# Substitutions in a nanobody against a GTP pyrophosphokinase

The target was a GTP pyrophosphokinase from Acidobacteriota, possibly a single domain of the enzyme. Its site combined several loops with neighbouring helices, offering acidic side chains, aromatic surfaces and exposed backbone.

Target sequence: MLAILRAATFAASAHVGQTRKGLPDPYINHPLRVAHLAAQAELGEDAVVAALLHDVVEDTTLTWDDLRLAGFTERAIALARLLTKWWESGDDDNERDKATYYARILADRDATLLKLLDRTDNLQDLVRIVAARRDFAEKYLKKTRREFAPLLERCDNTYVLQAFRERLTALESALDRRR

Starting binder, a 126-residue nanobody: QVQLQESGGGLVQAGGSLRLSCAASGSNFIIGYMGWYRQAPGKEREFVAGIGRGEIGSYADSVKGRFTISRDNAKNTVYLQMNSLKPEDTAVYYCAVKARDRGYFSYLDRDYERYWGQGTQVTVSS

Residues are numbered sequentially along each chain, without an antibody numbering scheme. All structures, and all gains, losses and neutral effects, were computational estimates rather than measurements.

In the starting complex, the binder's CDR1 lay against target D59, T60, W87 and E88, while CDR2 met target W64, R81 and W86. CDR3 reached the target loop around Q18 and K21 and the helical residues I129, F136 and Y140. Each design was made from the running best and compared with it.

1. The first design changed Y to K at position 107 in CDR3, where tyrosine had rested against target R20 and I129 and hydrogen-bonded to D125. Per the model, the substitution probably impaired recognition of the target, and it was dropped. No reliable pose emerged. Lysine may have been a poor replacement for the ring, with its positive charge close to target R20.

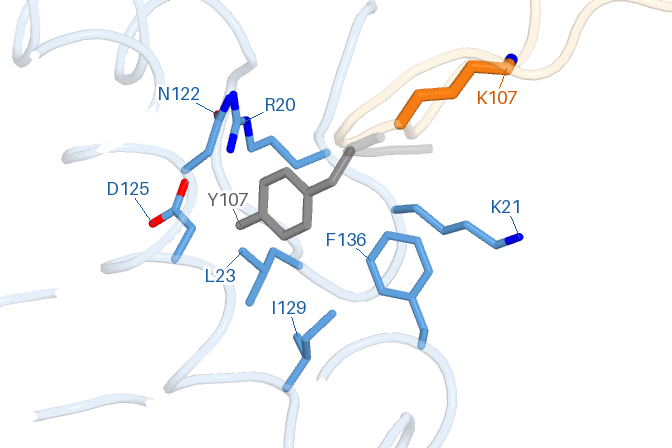
Y to K at binder position 107 near target R20, D125 and I129, with the old side chain gray, the new one orange and target residues blue. Each close-up shows one of several predicted models, with close polar atoms joined by dashes; the text goes by what most predictions agree on, which may be fewer bonds.

2. This design changed G to A at position 54 in CDR2, where glycine had only grazed target W64, R81, T84 and K85. I'd call it a predicted winner for binding, and it became the running best. Alanine nestled against target T84 and W86, and its backbone hydrogen-bonded to R81. Binder E55 exchanged its salt bridge with target R81 for a backbone hydrogen bond. The added methyl group probably filled a small gap.

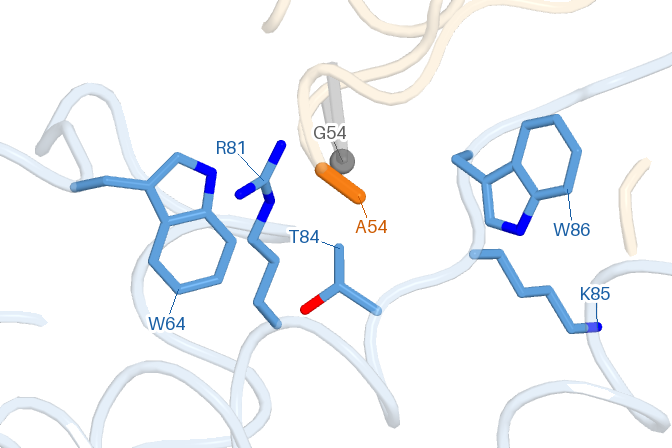
G to A at binder position 54, with target R81, T84 and W86.

3. Next came A to Y at position 54, replacing the alanine that touched target R81, T84 and W86. Carrying tyrosine, the modelled complex appeared far less stable than the running best, so alanine stayed. The binder could not be placed with confidence. A space that suited a methyl group was probably too tight for a ring.

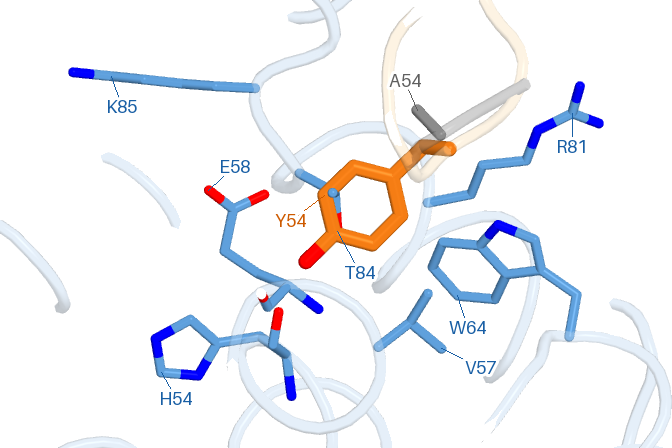
A to Y at binder position 54, overlaid on the earlier pose beside target W64, R81 and T84.

4. This design changed R to H at position 53 in CDR2. Arginine had hydrogen-bonded to the backbone of target V57, T60 and L62, lain against V57 and E58, and bonded to W64 through its own backbone. The substitution appeared to impair predicted binding and was discarded. Histidine kept the contacts with target E58 and W64 and bonded to the backbone of V57 and E58, but no longer to T60 or L62. Elsewhere, binder Y33 gained contact with target W86, and binder E55 lost its bond to target R81. Histidine was probably too short to span the target loop.

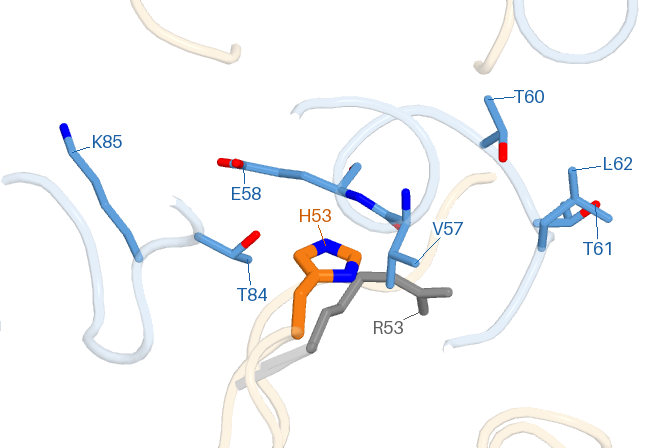
R to H at binder position 53, with target V57, E58, T60 and L62.

5. In CDR3, F to T at position 105 replaced a ring that lay against target Q18, Y27 and D59. This variant was one to drop, predicted to bind far worse. It gave no dependable pose. Small, polar threonine probably could not cover the surface that phenylalanine had buried.

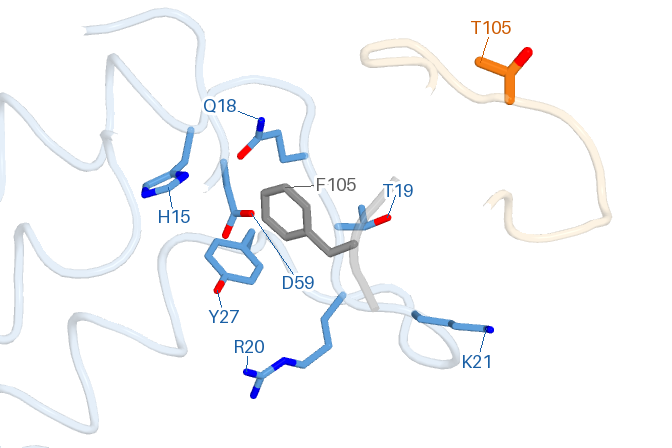
F to T at binder position 105, overlaid on the earlier pose beside target Q18, Y27 and D59.

6. In CDR2, E to F at position 55 replaced a glutamate that leaned on target W64 and bonded through its backbone to R81. Per the model, this probably impaired recognition severely, and glutamate was retained. The new contacts were uncertain. A negative charge near target R81 may have mattered even without a steady salt bridge.

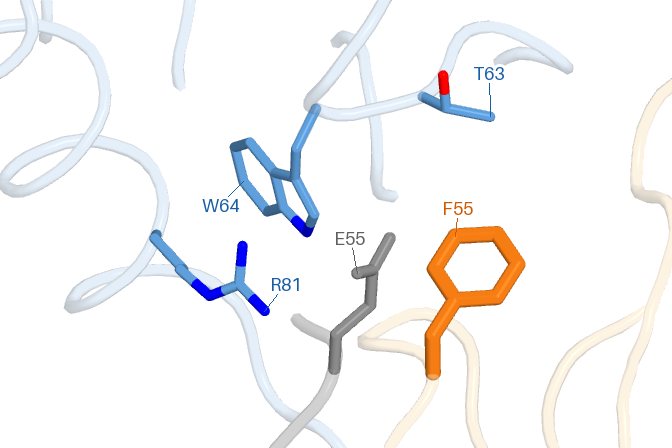
E to F at binder position 55, with target T63, W64 and R81.

7. This design changed R to L at position 114 in CDR3, where arginine had brushed the target stretch from E88 to D91. I'd call it neutral for predicted binding, and it was not carried forward. Leucine made no lasting target contact, while binder R110 gained a salt bridge with target E58. Position 114 seemed to contribute little in this background.

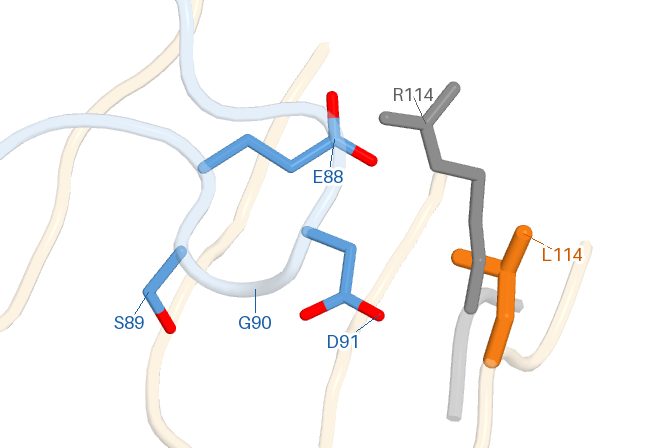
R to L at binder position 114, with target E88, S89, G90 and D91.

8. Also in CDR3, K to E at position 98 reversed the charge of a residue that touched target E88 and hydrogen-bonded to the backbone of S89. Carrying glutamate, the modelled complex appeared more stable, and this design became the running best. Both contacts persisted, although two negative charges now sat close together. Binder A54 lost its contact with target W86, and binder D61 lost a salt bridge with target R96. These contacts did not explain the gain.

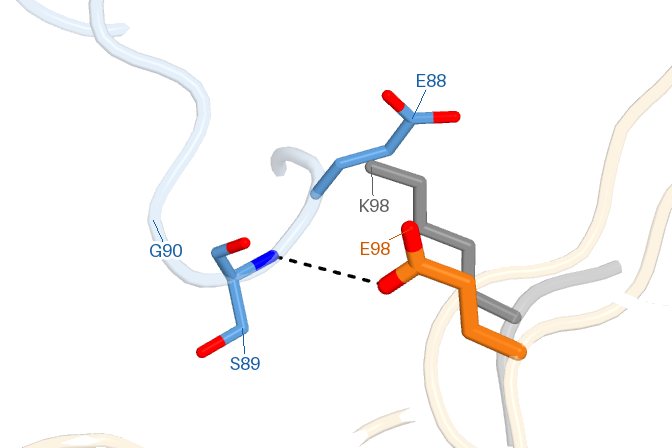
K to E at binder position 98, with target E88, S89 and G90.

9. Next was R to T at position 102 in CDR3, whose backbone had hydrogen-bonded to target Q18. The substitution appeared to have no real effect on predicted binding, and arginine stayed. Threonine made the same bond, which presumably needed no particular side chain.

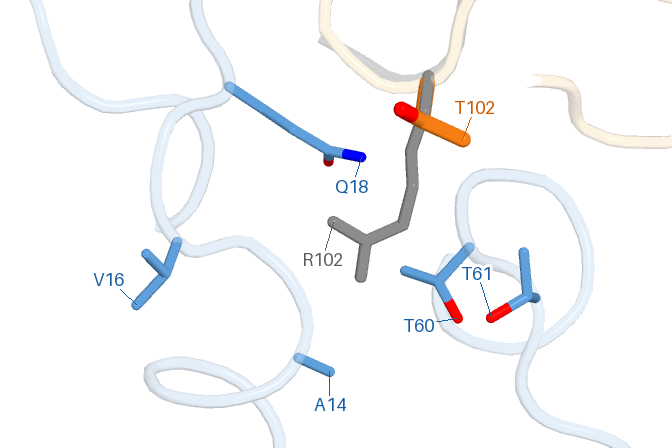
R to T at binder position 102, with target A14, V16 and Q18.

10. In CDR1, F to I at position 29 altered a residue that scarcely reached target T61. The variant brought no predicted gain or loss and was set aside. Isoleucine remained just as peripheral, which probably accounted for the result. Elsewhere, binder R102 gained bonds to the backbone of target A14 and V16, and binder Y107 shifted from target R20 to K21.

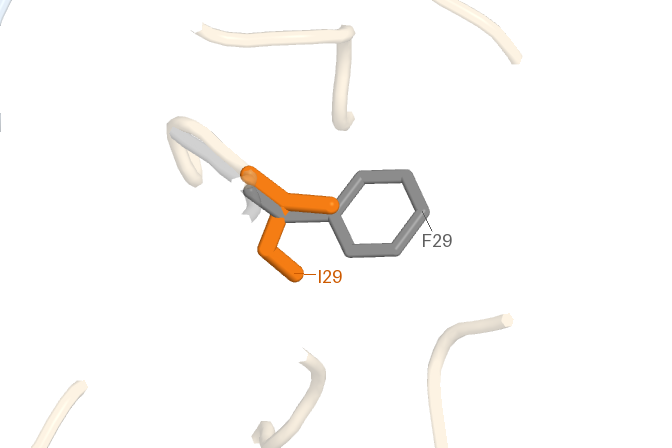
F to I at binder position 29, with no target residue close enough to be drawn.

11. This design changed Y to N at position 104 in CDR3, where tyrosine had lain against target K21. Per the model, it probably left recognition intact, and the running best was unchanged. Asparagine hydrogen-bonded to target T19 instead, so one modest contact may have paid for the other.

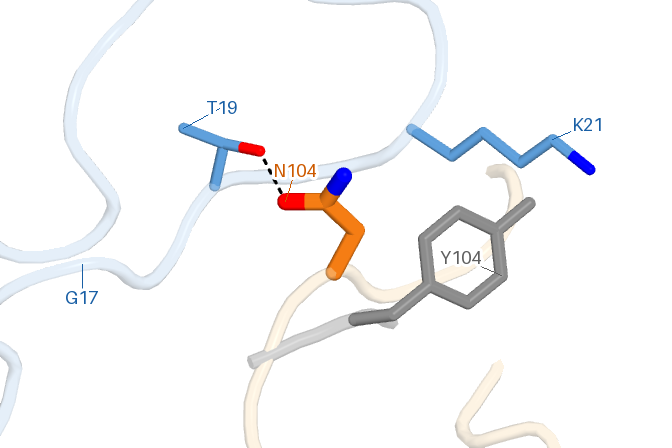
Y to N at binder position 104, with target G17, T19 and K21.

12. In CDR2, R to N at position 53 replaced the arginine bonded to the backbone of target V57, T60 and L62. I'd call it a predicted loser by a wide margin, and it was dropped. Asparagine still touched target E58 and W64, but traded those bonds for one to the backbone of E58. Binder A54 regained target W86, and binder R102 bonded to target A14. As with histidine, lost reach across the loop was the likely cost.

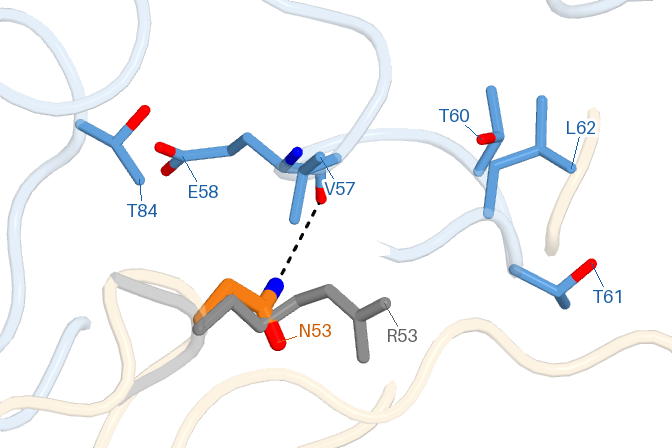
R to N at binder position 53, with target V57, E58, T60 and L62.

13. This design combined G to R at position 32 in CDR1 with F to I at position 105 in CDR3. Glycine had made no steady contact, while phenylalanine had touched target Q18, Y27 and D59 and paired backbones with K21. Carrying both, the modelled complex appeared about as stable as the running best, and neither was kept. Arginine formed a salt bridge with target E58. Isoleucine preserved the old contacts and, like binder G103, gained a backbone bond to target T19. Among other shifts, binder L108 lost contact with target N122. A sizeable hydrophobic residue may have sufficed at position 105, although one substitution could have masked the other.

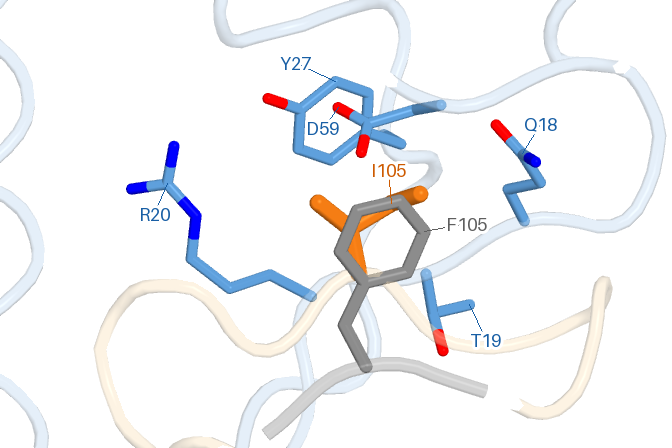
F to I at binder position 105, with target Q18, T19, Y27 and D59.

14. In CDR2, A to W at position 54 replaced the alanine that sat against target T84 and bonded to R81. The substitution appeared to impair predicted binding greatly and was discarded. No trustworthy pose was found. Like tyrosine, tryptophan probably overfilled the space.

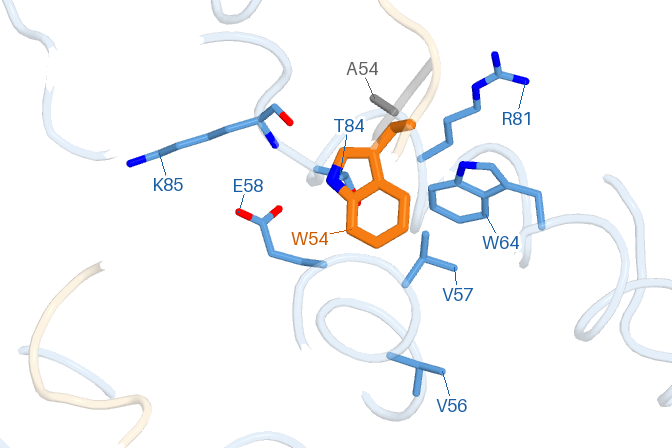
A to W at binder position 54, overlaid on the earlier pose beside target W64, R81 and T84.

15. This design paired Y to H at position 33 in CDR1 with G to L at position 103 in CDR3. Tyrosine had rested on target W87 and E88, and glycine had skimmed target G17, Q18 and T19. The variant was a keeper, predicted to bind better, and became the running best. Histidine held the same partners, while leucine covered target G17 and paired backbones with T19. Binder S58 gained a hydrogen bond to target W86, and binder D61 recovered its salt bridge with target R96. The added contacts may have helped, but neither substitution could be credited alone.

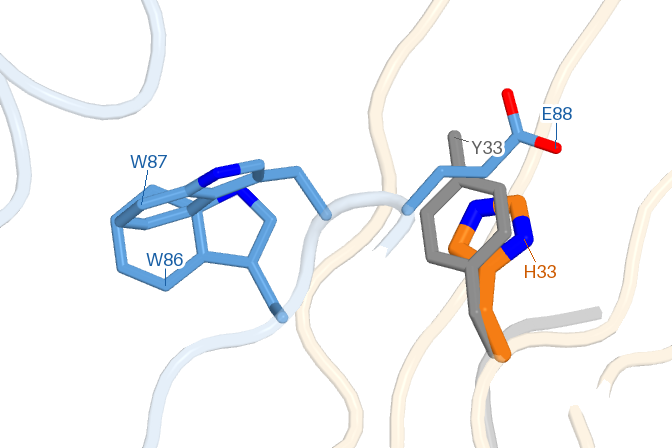
Y to H at binder position 33, with target W86, W87 and E88.

16. In CDR2, E to R at position 55 reversed the charge of the residue touching target W64 and R81. Per the model, this probably impaired recognition sharply, and glutamate stayed. Arginine made only glancing contact with either partner. Repulsion from target R81 was plausible, and the phenylalanine result also fitted a preference for an acid here.

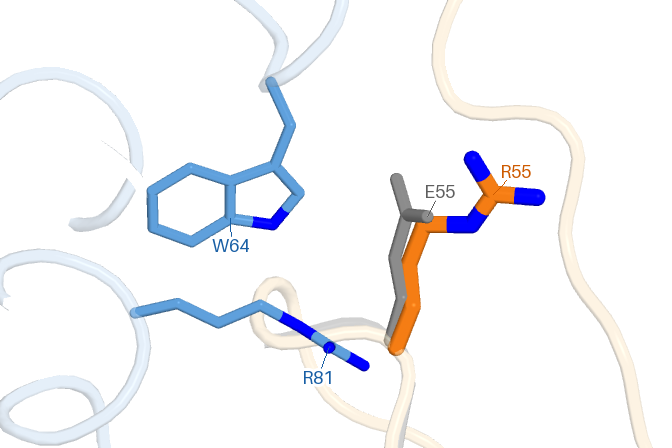
E to R at binder position 55, with target W64 and R81.

17. This design changed R to Y at position 53, where arginine had bridged the backbone of target V57, T60 and L62. I'd call it a heavy loser for predicted binding, and it was dropped. Tyrosine kept contact with target E58 and W64 but made none of those bridging bonds. Bulk apparently could not replace arginine's flexible reach and multiple hydrogen-bond donors.

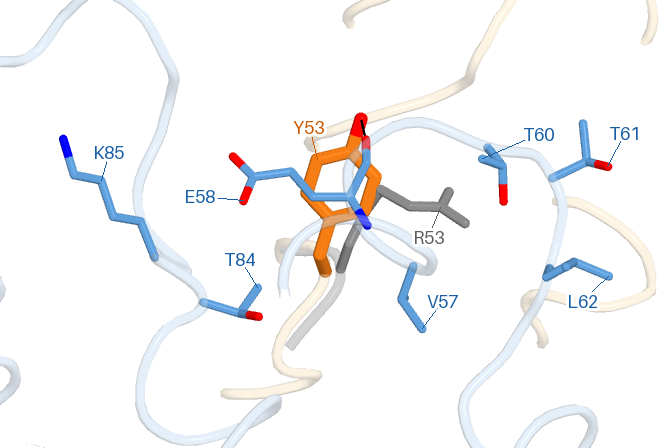
R to Y at binder position 53, with target V57, E58, T60 and L62.

The best design overall was design 15, predicted to bind far better than the start. It carried Y to H at position 33, G to A at position 54, K to E at position 98 and G to L at position 103.

Final sequence: QVQLQESGGGLVQAGGSLRLSCAASGSNFIIGHMGWYRQAPGKEREFVAGIGRAEIGSYADSVKGRFTISRDNAKNTVYLQMNSLKPEDTAVYYCAVEARDRLYFSYLDRDYERYWGQGTQVTVSS

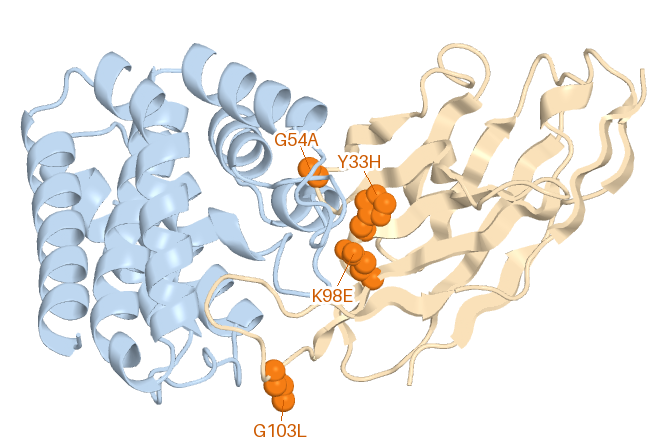
The whole final complex, with the target pale blue, the binder pale orange and the side chains that differ from the start as orange spheres.

Against this target, the predictions favored a closely fitted CDR2: arginine at position 53 to bridge the target backbone from V57 to L62, small alanine at 54 against target T84, and glutamate at 55 beside target W64 and R81. In CDR3, they favored a sizeable hydrophobic residue at 105 and tyrosine over lysine at 107. Glutamate at 98 was preferred for unclear reasons, and histidine at 33 with leucine at 103 was supported only as a pair. Binder R100 and R110 met the target's acidic patch around D59, and binder L108 lay against target F136 and Y140, although these positions were never varied.

Binder positions 29, 102, 104 and 114 each tolerated the one substitution tried. The predictions argued against replacing arginine at 53, placing a large ring at 54, removing or reversing the negative charge at 55, or putting a small polar residue at 105.